The target is a bacterial acyltransferase.

Target sequence: MILSPIFIAPLGRSGNISIGKNTFINMSCRFACPNAKITIGDNVAIGPNVLFETVNHGLIHDDIKGRGTIYKPITVKDKVWIGAGAIILQDVTIGEGAVICAGAVVTKDVDAYCIYGGVPAKKIKTIERDADKKNI

Starting binder: GKNKLTFIIKGQPPEDMAIYFYLWAKELDPNAKLYFDKSKNQYVIDSKKYIATVYEKDGKTIVDVVEK

Predicted complex (target, then binder):
Amino acid sequence: MILSPIFIAPLGRSGNISIGKNTFINMSCRFACPNAKITIGDNVAIGPNVLFETVNHGLIHDDIKGRGTIYKPITVKDKVWIGAGAIILQDVTIGEGAVICAGAVVTKDVDAYCIYGGVPAKKIKTIERDADKKNI
Amino acid sequence: GKNKLTFIIKGQPPEDMAIYFYLWAKELDPNAKLYFDKSKNQYVIDSKKYIATVYEKDGKTIVDVVEK
């Protein structure tokens, strides 16, 4: 289910957003994906006001060429939970079953079944699953 | 070129997504219209700044949002 309103930024380019089954996207999420793809898997829960940003610019300003523009995708695997107000930057894969704390800024890949938080987001803990507990 | 954003949605039929996107378009433009285009077999959401088309392809619902 996708709750309205979803804020879509006009970017002067084409973008693709793929959304899996049983995925919930709360209000006011923004998908900025010019010349890039955002892939959201199955059974994902996304809190309100989450920004997906596939655009970056160069660190060095050239007086003639400016900073340039870099387009890279974002992938959210199945069963991920993204907290309210999180920012997901380009070239990030969020692993299956991961949890992103509210307000986090995700700048690098997130390991599966882990909790990440802060700015920039860092691993806080590994989520214990029943399978992990069966073997002492 | 013009802004274009394509949604590829699993597990939601085109008629439901057309209603969702229509309600959203009406928040931005109270005069937005929803109709079905028989010649292209798709729903159309026509608003002041954007036109969106909603159709099924390969078992998925596609929503193309294009700036006018």
């Amino acid at each position: 289910m996708i709750l309205s309103p979803i804020f879509i930024a006009p970017l002067g380019r084409s973008g693709n957003i793929s959304i899996g089954k049983n995925t919930f996207i709360n209000m006011s999420c923004r998908f900025a994906c010019p010349n890039a793809k955002i892939t959201i898997g199955d059974n994902v829960a996304i809190g309100p006001n989450v920004l997906f940003e596939t655009v970056n610019h160069g660190l060095i300003h050239d007086d003639i060429k400016g900073r340039g523009t870099i387009y890279k995708p974002i992938t959210v695997k199945d069963k991920v939970w993204i907290g309210a107000g999180a920012i997901i930057l380009q070239d990030v894969t969020i692993g299956e079953g991961a949890v992103i704390c509210a307000g986090a800024v995700v700048t690098k890949d997130v390991d599966a079944y882990c909790i990440y938080g802060g700015v920039p987001a860092k691993k806080i803990k590994t989520i214990e699953r029943d399978a992990d507990k069966k073997n002492i | 070129g013009k802004n274009k954003l394509t949604f590829i949605i699993k597990g939601q039929p085109p008629e439901d997504m057309a209603i969702y996107f229509y309600l959203w378009a009406k928040e931005l433009d109270p005069n937005a219209k929803l109709y079905f285009d028989k010649s292209k077999n798709q729903y159309v959401i026509d608003s002041k700044k954007y036109i969106a088309t909603v159709y099924e392809k390969d078992g998925k619902t596609i929503v193309d949002v294009v700036e006018k």

All structures here are computed, and every effect on binding is a prediction that has not been tested in the lab.

Round 1 makes K2P and I8R. Binder Lys2 grazes target Arg13, while Ile8 pairs its backbone with target Ile17 and Ile19 and leans on Ser18. The predicted binding call is a gain, and this becomes the baseline. Arg8 keeps the pairing and adds a hydrogen bond to target Asn16, while Pro2 makes no steady contact. A long polar side chain plausibly suits this polar face of the target strand, though either mutation could be responsible.

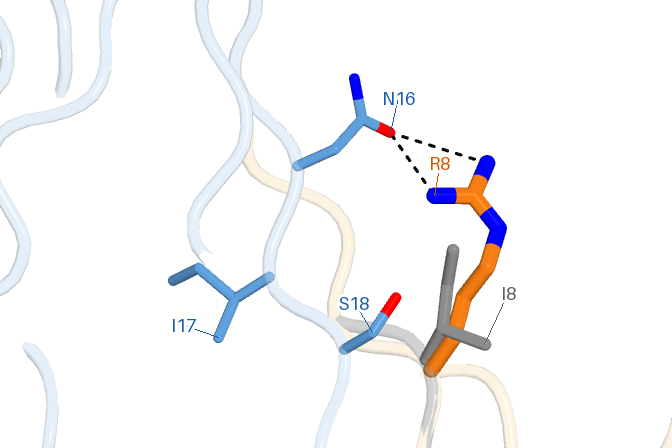
I8R beside target Asn16, Ile17 and Ser18, with the old side chain gray, the new one orange and target residues blue. In every panel, a dashed line is a polar contact in that particular model; the description keeps to bonds found in a majority of the models.

Round 2 tries L5K and M17Q. Binder Leu5 rests against target Gly15 and Ile17, and Met17 brushes target Leu3. Introduced into the baseline, the pair produces a large predicted loss in binding. The complex cannot be modeled reliably, perhaps because lysine puts a charge into a greasy site.

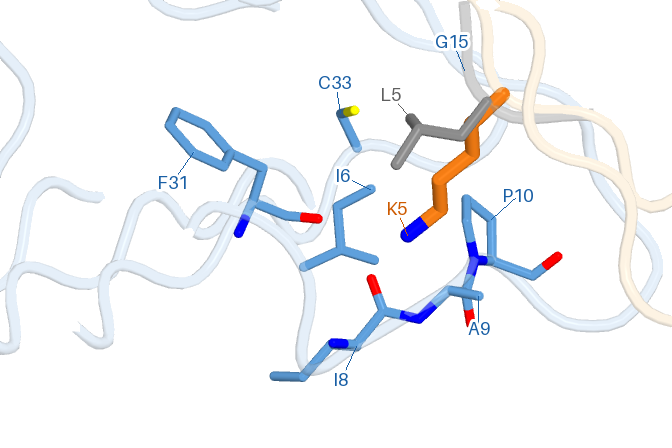
L5K laid onto the earlier pose, near target Ile8, Pro10, Gly15 and Phe31.

Round 3 combines L5K with K10R. Binder Leu5 sits on target Gly15 and Ile17, while Lys10 pairs its backbone with target Ile19 and touches Gly20. The predicted effect is strongly unfavorable. Again no dependable binding mode emerges, and the shared Lys5 is the natural suspect.

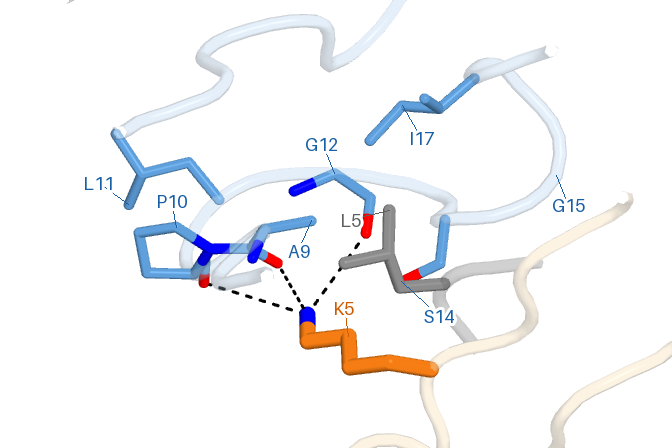
L5K near target Pro10, Gly15 and Ile17.

Round 4 brings K10M and F21W. Binder Lys10 lies along target Ile19 and Gly20, and Phe21, on the binder's helix, contacts target Ile6. If these mutations were made, binding would be expected to suffer badly. The binder's placement becomes uncertain, so contacts offer no explanation, though tryptophan may crowd the helix.

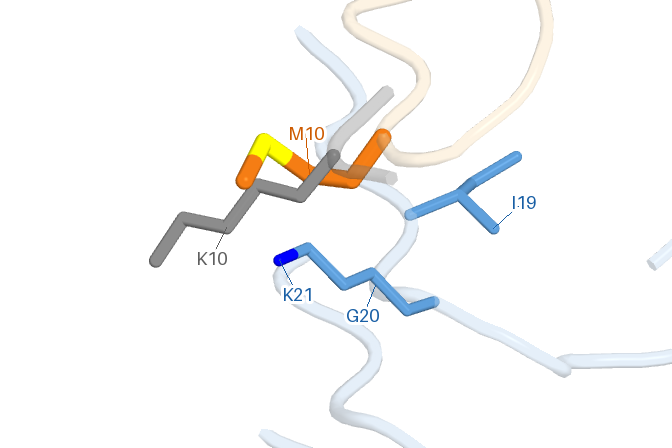
K10M beside target Ile19, Gly20 and Lys21.

Round 5 tests N3D and L5F. Binder Asn3 hydrogen-bonds to the backbone of target Gly12 and touches Arg13, while Leu5 contacts target Gly15 and Ile17. Binding-wise, the variant is predicted to be impaired. Asp3 bonds to the backbone of target Gly12 and Arg13, but Phe5 trades target Ile17 for Cys33, and binder Trp24 loses target Ile6. The ring may fit less neatly than leucine.

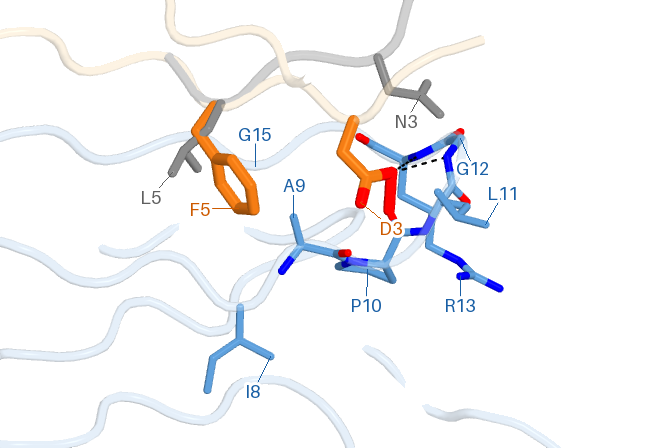
L5F and N3D near target Ile8, Pro10, Gly12, Arg13 and Gly15.

Round 6 makes F7R and K10S. Binder Phe7 lies against target Ile6 and Ile17, and Lys10 against target Ile19 and Gly20. The computed binding call is a heavy loss. No trustworthy complex results, possibly because arginine is a poor partner for two isoleucines.

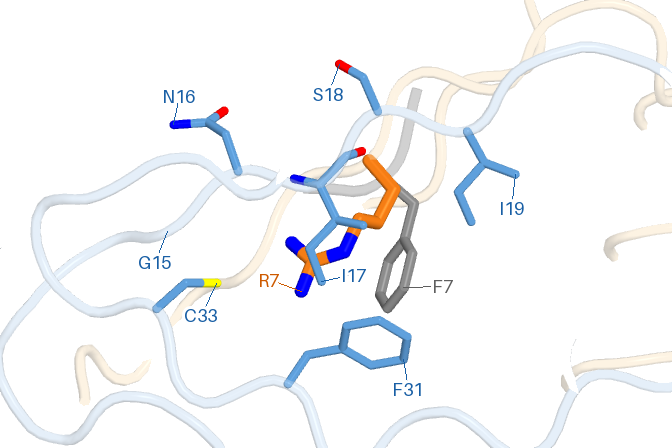
F7R laid onto the earlier pose, near target Ile17, Ile19 and Phe31.

Round 7 pairs N3D with G11W. Binder Asn3 engages target Gly12 and Arg13, and Gly11 only skims target Lys21. Together they produce a steep drop in predicted binding, and the binder has no well-defined position. Since Asp3 still allowed docking in round 5, suspicion falls on replacing a flexible loop glycine with bulky tryptophan.

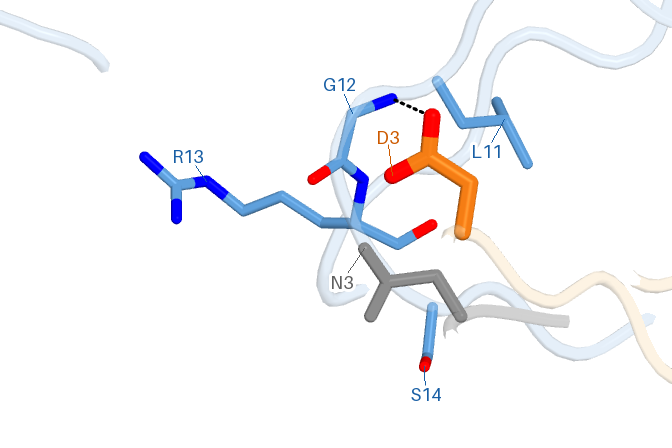
N3D beside target Leu11, Gly12, Arg13 and Ser14.

Round 8 tries L5I and E67F. Binder Leu5 contacts target Gly15 and Ile17, while Glu67 just reaches target Leu11. The modeled effect is favorable, and both mutations join the baseline. The binder shifts, with Ile5 touching target Pro10 and Ile17, and Phe67 covering target Phe7, Ala9 and Pro10. Binder Asn3 and Lys4 also gain backbone hydrogen bonds to target Arg13. Covering a nonpolar patch with a ring is a likely benefit, and isoleucine suits a strand, but their shares cannot be separated.

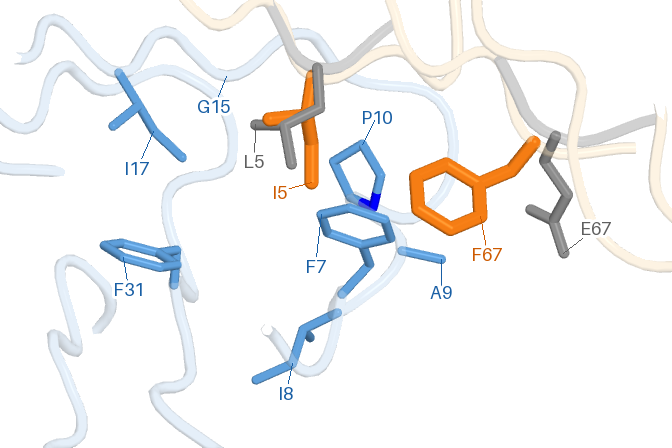
L5I and E67F near target Phe7, Ala9, Pro10 and Ile17.

Round 9 brings R8Q and F67I. Binder Arg8 pairs with the backbone of target Ile17 and Ile19, and Phe67 spans target Phe7, Ala9 and Pro10. With these mutations, predicted binding is compromised. Gln8 keeps the pairing and reaches target Asn16 and Ser18, whereas Ile67 misses target Pro10. Reduced cover of that patch seems the likelier cause.

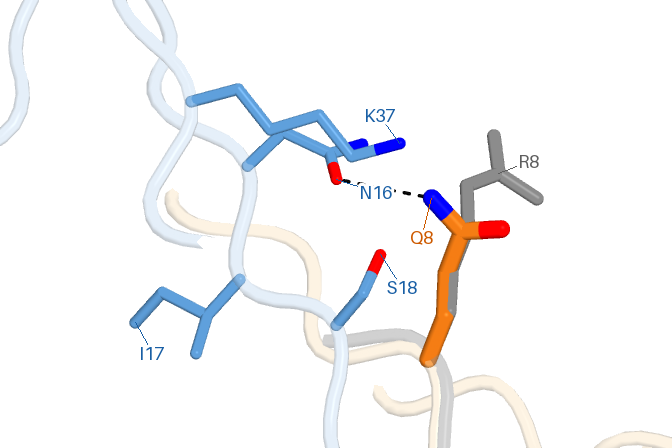
R8Q beside target Asn16, Ile17, Ser18 and Lys37.

Round 10 tests I5Y and F7Y. Binder Ile5 touches target Pro10 and Ile17, and binder Phe7 touches target Ile2, Phe7 and Ile17. The variant's expected binding is severely impaired. It cannot be docked with any certainty, perhaps because two larger, hydroxyl-bearing side chains must fit into a nonpolar seam.

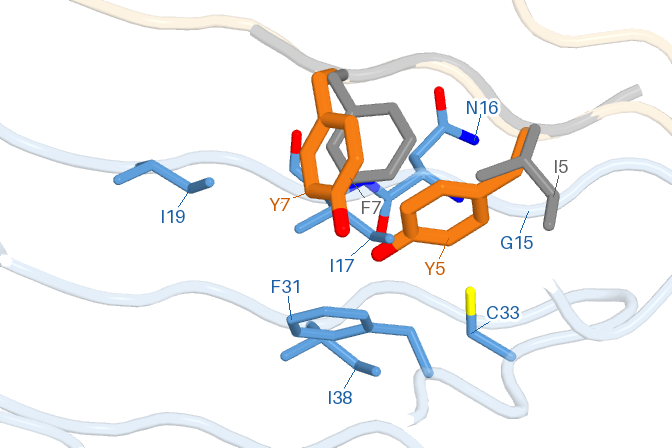
I5Y and F7Y laid onto the earlier pose, near target Ile17, Ile19, Phe31 and Cys33.

Round 11 makes E15K and Y20R on the binder's helix. Glu15 has no steady target contact, and Tyr20 rests on target Met1. The predicted call is a gain in binding, and the pair is carried forward. Lys15 stays clear of the target, and Arg20 only brushes target Met1 and Ile2. The binder becomes more positive, but the contacts do not explain the improvement.

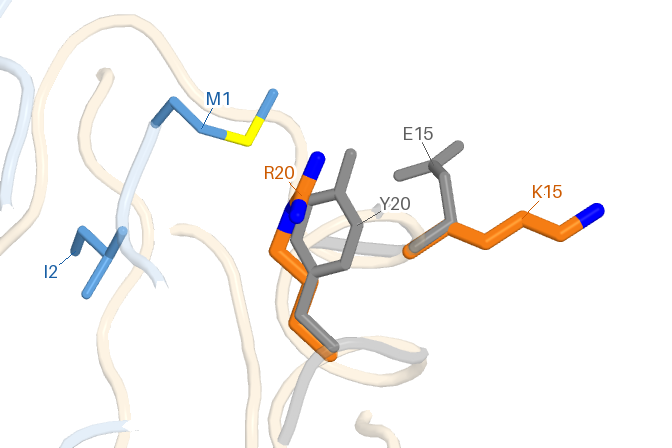
Y20R and E15K, with target Met1 and Ile2.

Round 12 tries F7I and F67M. Binder Phe7 meets target Phe7 and Ile17, while Phe67 covers target Phe7, Ala9 and Pro10. Introduced into the baseline, they produce a large loss in modeled binding. Ile7 retains only target Ile17, Met67 hardly reaches target Pro10, and binder Tyr50 also loses target Phe7. The aromatic cluster around that target ring appears to come apart, even though both replacements are hydrophobic.

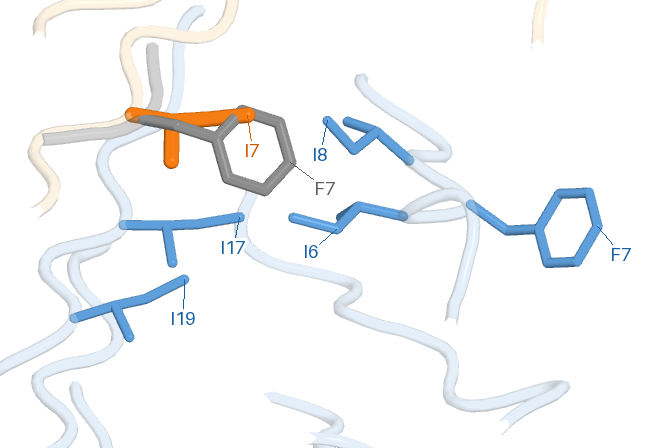
F7I near target Ile6, Phe7, Ile8, Ile17 and Ile19.

Round 13 combines W24E and S39D. Binder Trp24 spreads across target Ile2, Leu3, Ser4, Pro5 and Phe7, while Ser39 makes no lasting contact. The prediction for binding is very unfavorable. Glu24 touches target Ser4, Pro5 and Ile6 and bonds to the Ile6 backbone, but gives up Ile2, Leu3 and Phe7. Asp39 stays off the target. One hydrogen bond probably cannot replace so much nonpolar surface.

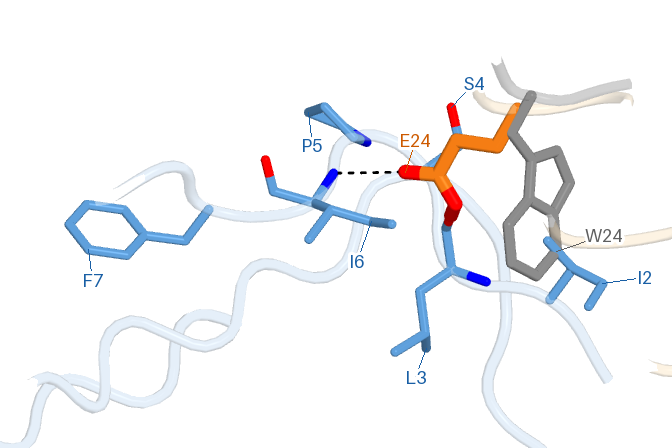
W24E against target residues Ile2 through Phe7.

Round 14 brings I9Y and Q12S. Binder Ile9 contacts target Ile2, and Gln12 grazes target Met1. If they were made, the model expects binding to be much weaker. Tyr9 keeps target Ile2, adds Ile19 and bonds to the Met1 backbone, while Ser12 has no steady contact. These contacts do not account for the loss, a reminder that touching more residues need not mean fitting better.

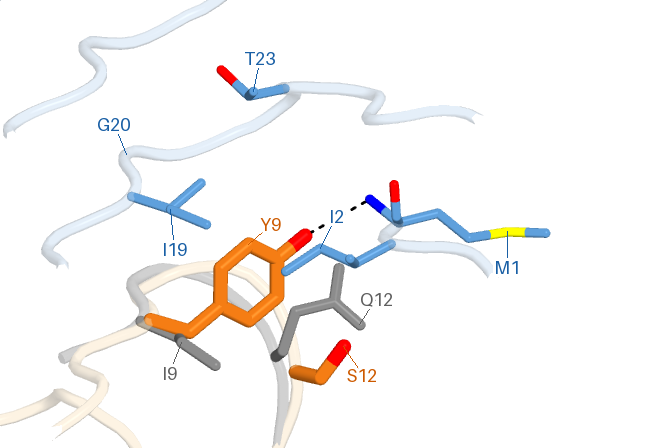
I9Y and Q12S near target Met1, Ile2 and Ile19.

Round 15 tests K4Q and I5F. Binder Lys4 pairs with the backbone of target Arg13 and Gly15, and Ile5 touches target Pro10 and Ile17. Binding-wise, the variant is computed to be greatly impaired. Gln4 swaps the Arg13 bond for one to target Ser14. Phe5 reaches widely, including target Ile8, Cys33 and Pro34, but leaves Ile17 as it did in round 5. Binder Pro2 and Asn3 also lose contacts, suggesting that the ring may displace the start of the strand.

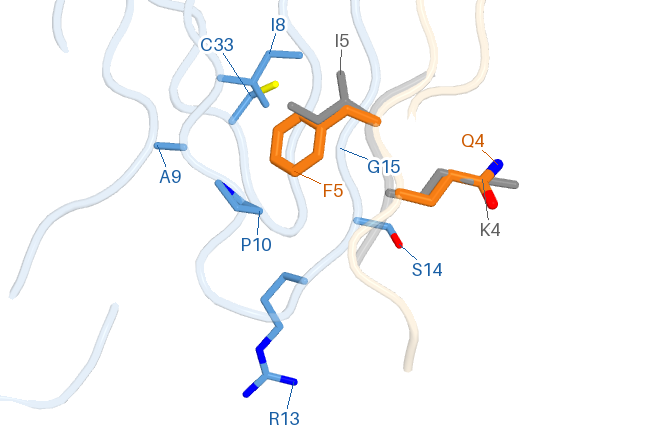
I5F and K4Q near target Ile8, Pro10, Arg13, Gly15 and Cys33.

Round 16 makes F7N and R8K. Binder Phe7 sits against target Phe7 and Ile17, while Arg8 bonds to target Asn16 and the backbone of Ile17 and Ile19. The predicted binding call is a major loss, with no credible docked arrangement. Lysine is a conservative swap, so replacing the ring with small, polar asparagine looks more damaging.

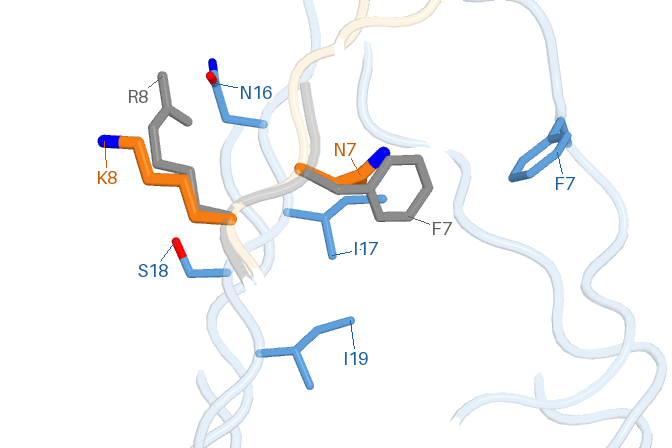
R8K and F7N laid onto the earlier pose, near target Phe7, Asn16, Ile17 and Ile19.

Round 17 tries I9V and F67L. Binder Ile9 touches target Ile2, and Phe67 lies over target Phe7, Ala9 and Pro10. In the baseline, these produce a loss in predicted binding. Val9 contacts target Ile19 instead, Leu67 misses target Pro10, and binder Asn3 loses its backbone pairing with target Arg13. As in round 9, an aliphatic side chain seems unable to span the whole patch.

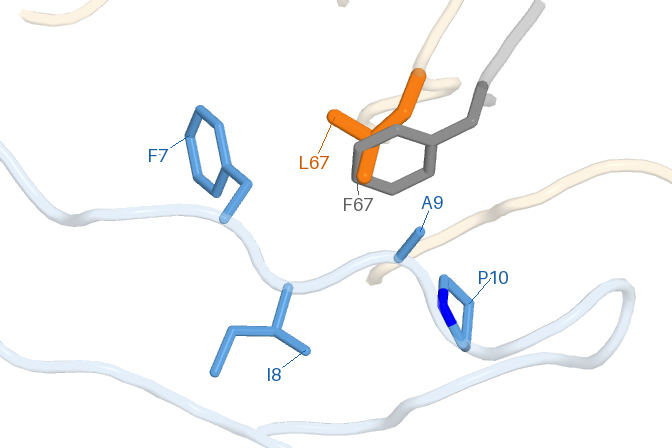
F67L beside target Phe7, Ile8, Ala9 and Pro10.

Round 18 pairs N3M with K10R. Binder Asn3 hydrogen-bonds to the backbone of target Leu11, Gly12 and Arg13, while Lys10 pairs with target Ile19 and touches Gly20 and Lys21. The computed effect is sharply unfavorable. Met3 touches target Ala9, Pro10 and Arg13 but makes none of those bonds. Arg10 gains a salt bridge to target Asp42 while sitting near the like charge of target Lys21. The lost hydrogen bonds are a plausible cause, though Arg10 may contribute.

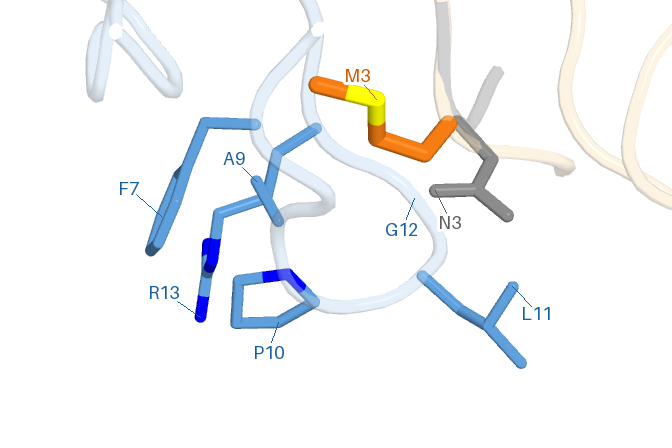
N3M near target Ala9, Pro10, Leu11, Gly12 and Arg13.

The best design overall is the round 11 baseline, carrying K2P, L5I, I8R, E15K, Y20R and E67F. It is predicted to bind far better than the start, with a confidently modeled interface.

Final binder: GPNKITFRIKGQPPKDMAIRFYLWAKELDPNAKLYFDKSKNQYVIDSKKYIATVYEKDGKTIVDVVFK

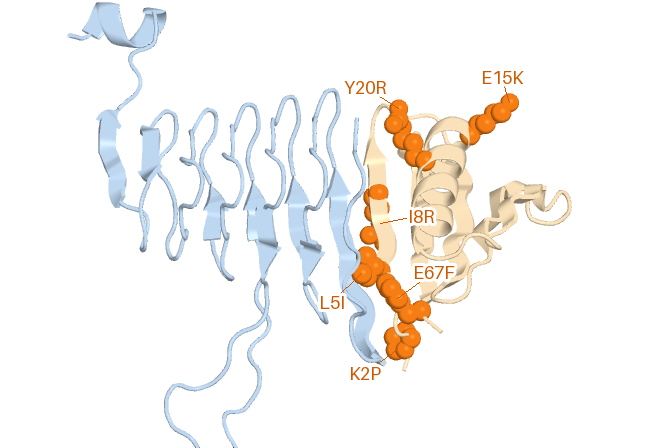
The final complex, with the target pale blue, the binder pale orange and side chains that differ from the start as orange spheres.

The predictions favor a binder that lays a strand along target Arg13 to Ile19, paired through the backbone of binder positions 3, 4, 6, 8 and 10. Because mutations always came in pairs, individual side-chain preferences are inferences.

On the strand's nonpolar face, the models favor a branched aliphatic residue at binder position 5 for target Pro10 and Ile17, phenylalanine at 7 for target Phe7 and Ile17, and isoleucine at 9 for target Ile2. Binder Phe7, Phe21, Trp24, Tyr50 and Phe67 all gather around target Phe7, with Trp24 extending over the target's N-terminus and Phe67 reaching Ala9 and Pro10. Polar residues suit the edges: binder Asn3 bonds to the backbone of target Leu11 to Arg13, Arg8 reaches target Asn16, and Lys10 lies by target Gly20 and Lys21.

The predictions argue against charge at binder positions 5, 7 and 24, rings at 5, and giving up phenylalanine at 7 or 67. Every variant that replaced binder Asn3 or Lys10, or enlarged Ile9, Gly11 or Phe21, also fared worse, so those are best left as they are.